The target is a CENP-V/GFA domain-containing protein from Verrucomicrobiota.

Target sequence: MSTSSCTGGCLCGAIRYEGTGTPYNVSHCHCLDCRRANAAPMVTWVSFGIDDFHYIQGSPKEIHWAGRIRSFCPECGTPLTFLSSAQATEVDVTVCSLDNPEFLTPADHTWVEDRLPWVHVSDGLPAYPRERSSHTKP

Starting binder: NRLKILKLKAKLNDEKAKEVLSLLDKELFKKVVEEYYGYEVTDENYEEAEKNFVEMAFYIVTYGSSEPSEAFKKLAKEFIEKLIEKFQ

The predicted pose of the binder on its target:
């Protein structure tokens, strides 16, 4: 079990969180849903087991739509988390809301078939047209 | 086509939706929904799974979405087509 933790929060400081387990699945997602929901050309995510993530200050607003759950700071709008359902066992966290995002190295790009043509990232990482075909969680 | 679908959504109620959902392949429905949401579809959560699917089906057919499988998208289109046929 890792003893390291990741901390982060929203732009205005009202929401703070901590991930206490091993972060995994650090990835750039180019899909249509991520782009629309976050108003960004791609979103970098990290996953934690659901029991390894908690808010240490404030409470985000949760939006339930079509069975997906997204959270954000109601004061400043910073997108914070994504859950695939109410029964999800992992939470996806926006890497750019972390205090030290530079310590989480992305492993790949997903959904590059939806990548905007003016987005150019020359990082040499594997690029999947859609989801990763086989990815094992820790 | 989009305008017709949006008018259909505005008229839809739970009874009409359940009627058309009952015409779909139930095994396929469970499979694609479980794959998409990552949980088992049971008798206890079945109604919620149906509501989530219906919301997603209208979204897929109206605007498109990346994440749903091709099987999910096909079933969503079938659902909308059957709604149109039955309630036109």

Nothing here was measured in an experiment: all structures and binding effects are computational predictions.

The first candidate makes the edit Y36E in the binder's third helix. The starting design has no reliably modelled position on the target, so the tyrosine has no contacts to describe. The result is a large predicted gain. The binder now settles into place, with E36 lying against the target's R68 and forming a salt bridge to it. Pairing a carboxylate with that arginine probably supplies an anchor that a neutral ring could not. Y36E is carried forward in the best design so far.

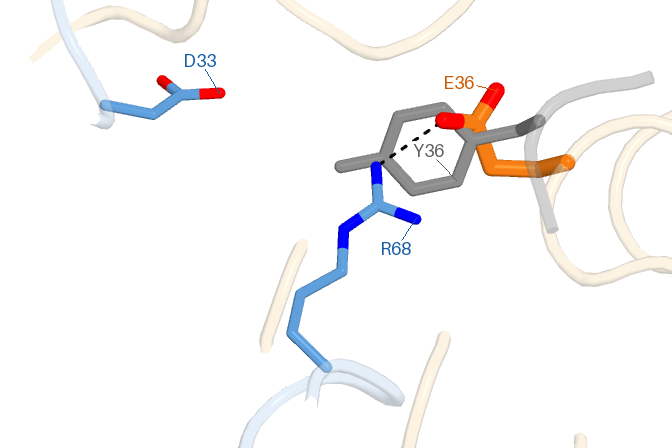
Y36E with target residues D33 and R68, showing the old side chain in gray, the new one in orange and the target's residues in blue. Only one of the repeated predictions is pictured each time, with dashes for its possible hydrogen bonds; a bond that most other predictions lack is treated as absent in the text.

Next door, Y37H replaces a tyrosine that rests against the target's A66, G67, R68 and S85. Its side chain hydrogen-bonds to the backbone of A66, and its own backbone bonds to S85. This edit brings a large predicted loss. Histidine keeps only the contact with G67, likely because its smaller ring can neither cover the same surface nor reach as far as the tyrosine hydroxyl.

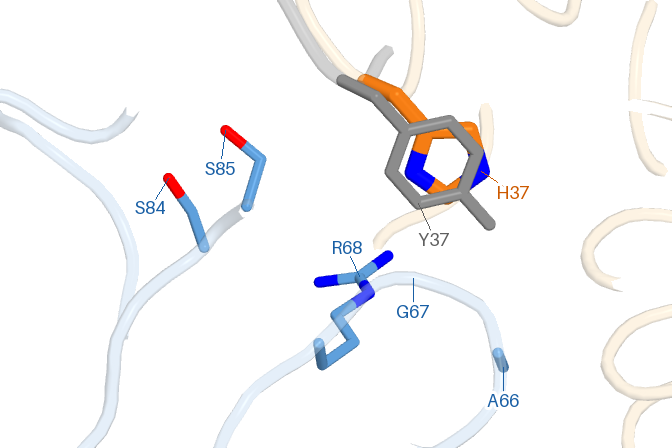
Y37H among target residues A66, G67, R68, S84 and S85.

In the fourth helix, N52V changes an asparagine that sits against the target's A66 and G67 and hydrogen-bonds to the backbone of G67. The predicted loss is large, and the binder can no longer be placed with confidence. Valine has no polar group to offer that backbone, which may explain the result. Its branching close to the main chain is also a modest liability in a helix.

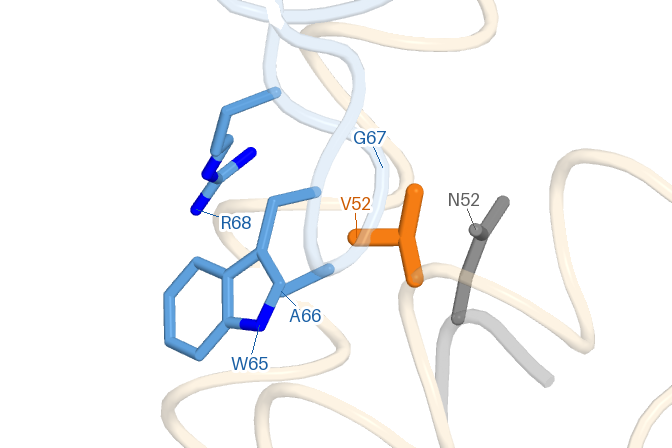
N52V overlaid on the earlier design's pose, with target residues W65, A66, G67 and R68.

E55K reverses a charge one turn along the same helix, where the glutamate touches the target's W65 and A66 and hydrogen-bonds to the A66 backbone. A large predicted loss follows. Lysine only grazes W65, and the binder's Y37 loses its hydrogen bonds and its contact with G67. New contacts, from binder M56 to target W65 and from binder E67 to target R68, do not compensate. Glutamate can accept a hydrogen bond from a backbone NH while lysine cannot, so the edit plausibly loosens the hold on this whole target loop.

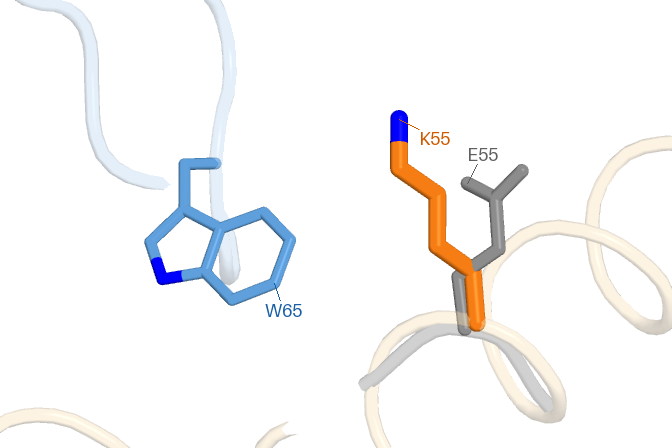
E55K beside the target's W65, with the old binder overlaid on the new pose.

The binder's S65, in the loop after the fourth helix, hydrogen-bonds to the target's D33. Changing it with S65N produces a large predicted loss. The asparagine touches and bonds to the target's D114 instead, and its neighbors rearrange: binder Y59 trades target R36 for D33, and binder S66 leaves target C31. The longer side chain seems to find a new partner at the expense of the surrounding fit.

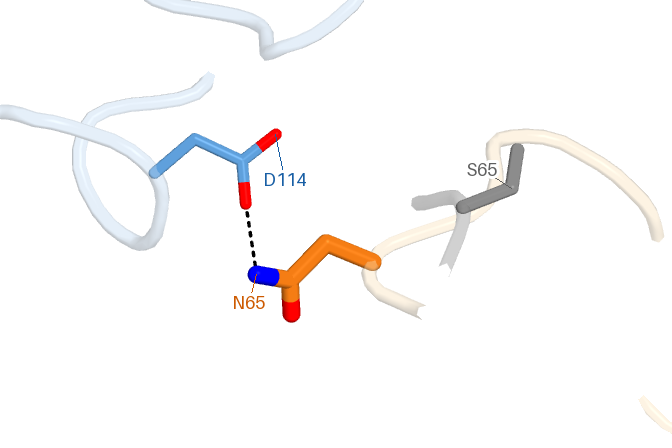
S65N beside the target's D114, with the old binder overlaid on the new pose.

Further along that loop, P68R replaces a proline that only brushes the target's R68. The candidate shows a large predicted loss. The binder's new arginine forms a salt bridge with target D33, but it also lies near the positive charge of target R68, and binder E55 loses its bond to the target's A66 backbone. Charge repulsion, perhaps together with the removal of proline's stiffness, may outweigh the new ion pair.

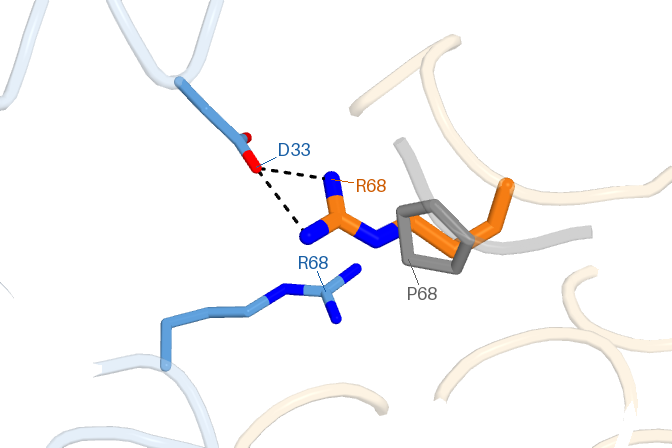
The binder edit P68R with the target's D33 and R68.

N52I returns to the asparagine that contacts the target's A66 and bonds to the G67 backbone. The outcome is a large predicted loss, with no dependable placement of the binder. Isoleucine offers more hydrophobic surface than valine, but extra surface apparently cannot stand in for a polar contact here.

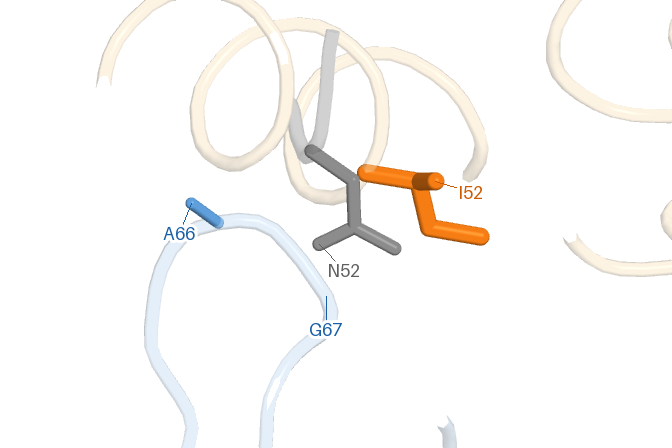
N52I overlaid on the earlier design's pose, with target residues A66 and G67.

In the fifth helix, E70W puts a bulky aromatic ring in place of a glutamate that forms a salt bridge with the target's R130. It comes out as a large predicted loss. Tryptophan finds no lasting contact with the target, and binder Y59 comes away from target R36. Although tryptophan can stack against arginine, this position appears to depend on the charge pairing.

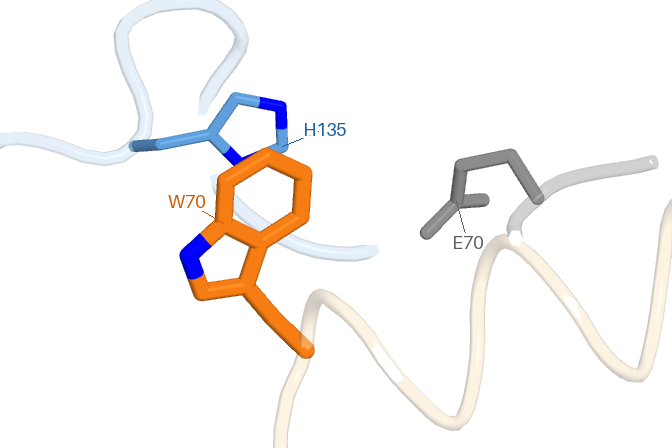
E70W with the target's H135, the old binder overlaid on the new pose.

Y59E swaps out a fourth-helix tyrosine that leans on the target's R36 and W65. Predicted binding is essentially unchanged, and the edit is not kept. The glutamate gives up the ring's contacts and sits near the target's negatively charged D33, while a similar unfavorable approach between binder E67 and D33 disappears. These effects may offset each other, or the ring may contribute less than its contacts suggest.

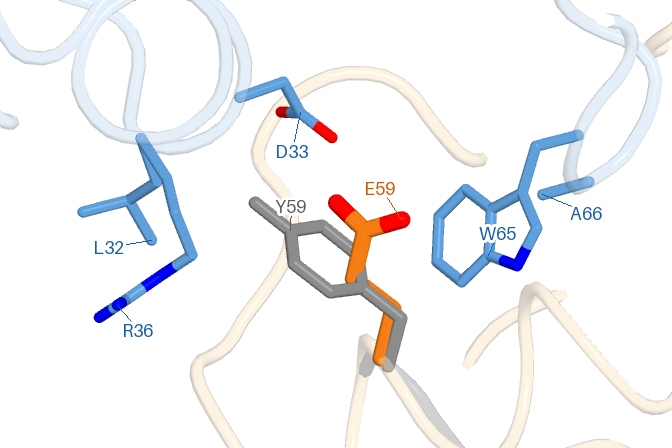
Y59E among target residues L32, D33, R36, W65 and A66.

With N52L, the asparagine facing the target's A66 and G67 becomes leucine, which has a similar shape and suits helices well. This gives a large predicted loss. Leucine makes no consistent target contact and the binder shifts, losing contacts that include Y37 with target S85 and Y63 with target R36. Since valine, isoleucine and leucine all fare badly, missing polarity is a likelier common cause than branching near the main chain.

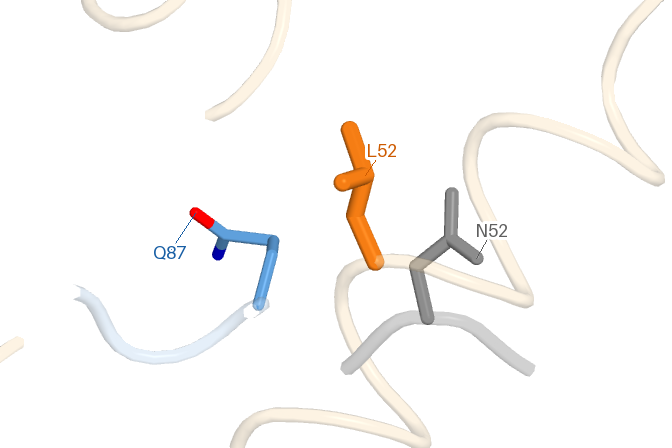
N52L with the target's Q87, the old binder overlaid on the new pose.

Y39H alters the loop after the third helix, where the tyrosine rests on the target's Q87. The prediction is a large loss. Histidine hardly reaches Q87, binder N52 loses its hold on target G67, and binder Y37 no longer lies against target S85. Binder E67 picks up the target's R70 and F82, without rescuing the design. The larger ring probably helps keep this edge of the interface in register.

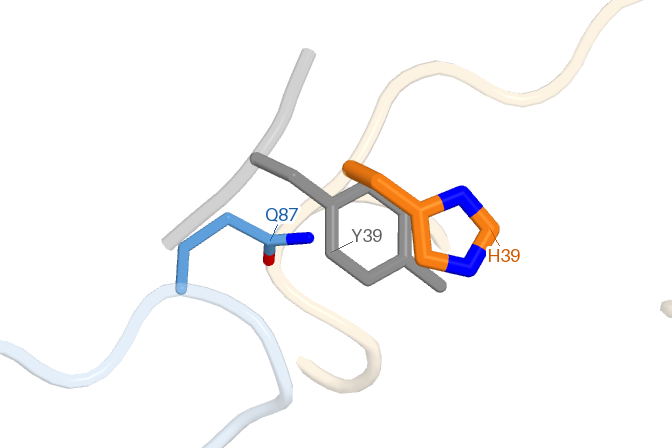
Y39H beside the target's Q87.

E85K reverses a charge near the end of the fifth helix, at a position with no persistent target contact. The prediction stays about level, so the best design so far keeps its glutamate. Lysine does not engage the target either, and the charge here is probably too remote to matter.

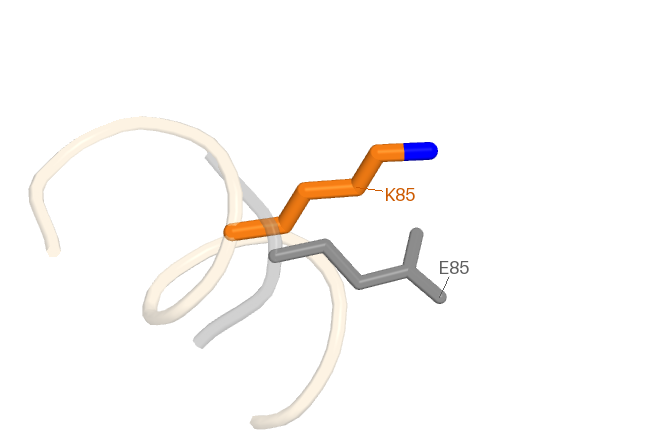
E85K, with no target residue close enough to be drawn.

Y37F removes just the hydroxyl from the tyrosine that bonds to the target's A66 backbone and touches A66, G67, R68 and S85. That small change causes a large predicted loss. Phenylalanine still touches A66 and G67 and keeps the main-chain bond to S85. However, the bond to A66 is gone, as is the packing against R68 and S85. Taken with Y37H, this suggests that the position needs both the ring and a hydroxyl at its tip.

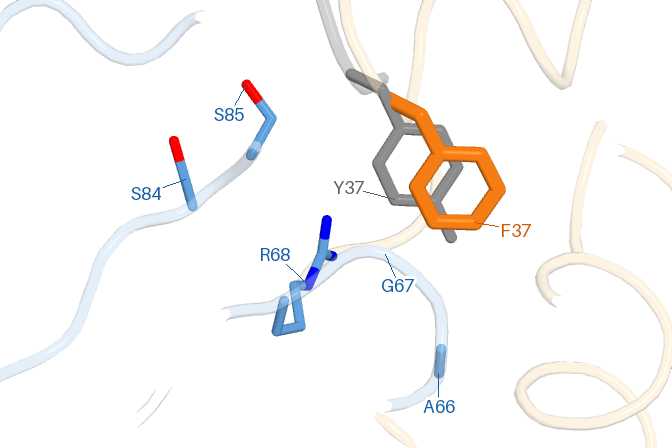
Y37F among target residues A66, G67, R68, S84 and S85.

N52D turns the amide that touches the target's A66 and bonds to the G67 backbone into a carboxylate. The result is a predicted gain, and N52D joins Y36E in the best design so far. Aspartate makes the same contacts as asparagine, hydrogen bond included, so the contacts alone do not explain the improvement. A negative charge may suit the neighborhood of the target's R68. Across the variants at this position, a short polar side chain looks like the essential feature.

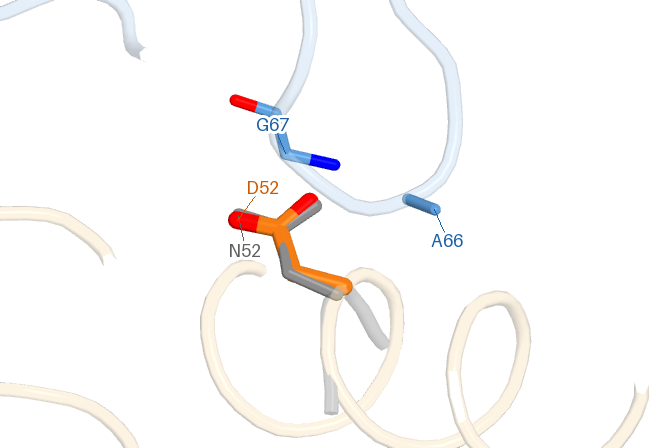
N52D beside target residues A66 and G67.

E67K changes a binder loop residue with mixed surroundings: the glutamate forms a salt bridge with the target's R68 but lies near the like-charged D33. Compared with the design carrying Y36E and N52D, it is a predicted loss. Lysine settles against the target's C31 and W111, while binder S66 loses its contact with C31 and its bond to the target's L32 backbone. Giving up the salt bridge and disturbing S66 probably costs more than relieving the repulsion returns.

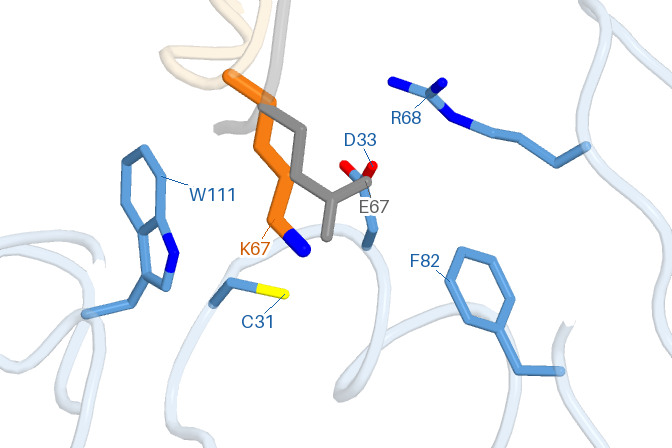
E67K among target residues C31, D33, R68, F82 and W111.

L75F enlarges a fifth-helix leucine that has no regular contact with the target. A large predicted loss results. Phenylalanine stays out of the interface too, so target contacts offer no explanation. One possibility is that the ring disturbs how the binder's own helices fit together.

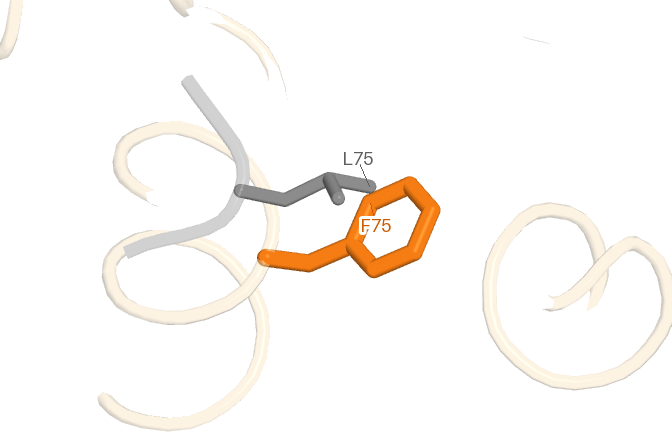
L75F, with no target residue near enough to show.

The best design overall carries Y36E and N52D, and represents a large predicted gain over the start.

Final binder: NRLKILKLKAKLNDEKAKEVLSLLDKELFKKVVEEEYGYEVTDENYEEAEKDFVEMAFYIVTYGSSEPSEAFKKLAKEFIEKLIEKFQ

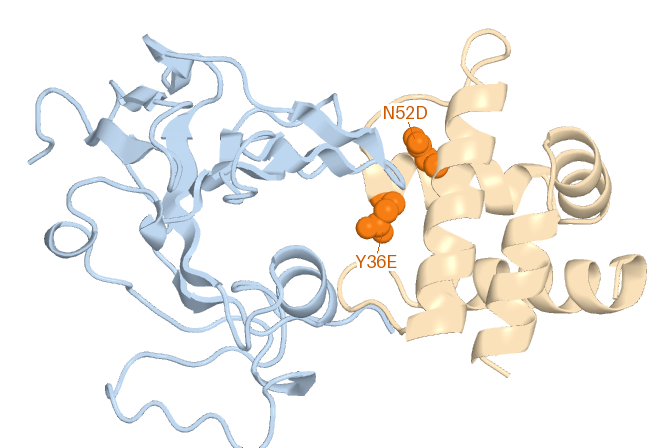
The whole final complex, with the target in pale blue, the binder in pale orange and the side chains changed by Y36E and N52D as orange spheres.

The predictions favor a binder that makes well-placed hydrogen bonds to the backbone of the target's A66 and G67. That means tyrosine at binder position 37, with its hydroxyl intact, glutamate at 55, and a short polar residue at 52, where aspartate does better than asparagine. Around these, acidic side chains meet the target's arginines: binder E36 and E67 pair with R68, and binder E70 pairs with R130.

The modelled interface also uses small loop residues, with binder S65 bonding to target D33 and binder S66 fitting among target C31, L32, D33, W111 and D114. Tyrosine is preferred to histidine at binder position 39, against target Q87. Binder M56 and Y63 add packing, though like S66 they are untested by edits. Position 59 tolerates glutamate, and position 85 tolerates lysine.

The predictions argue against aliphatic side chains at binder position 52, shorter rings at 37 and 39, positive charges at 55, 67 and 68, asparagine at 65 and tryptophan at 70. They also favor keeping leucine over phenylalanine at 75, even though it lies outside the interface. On this target, a new contact is not expected to help if it displaces the backbone hydrogen bonds and salt bridges already in place.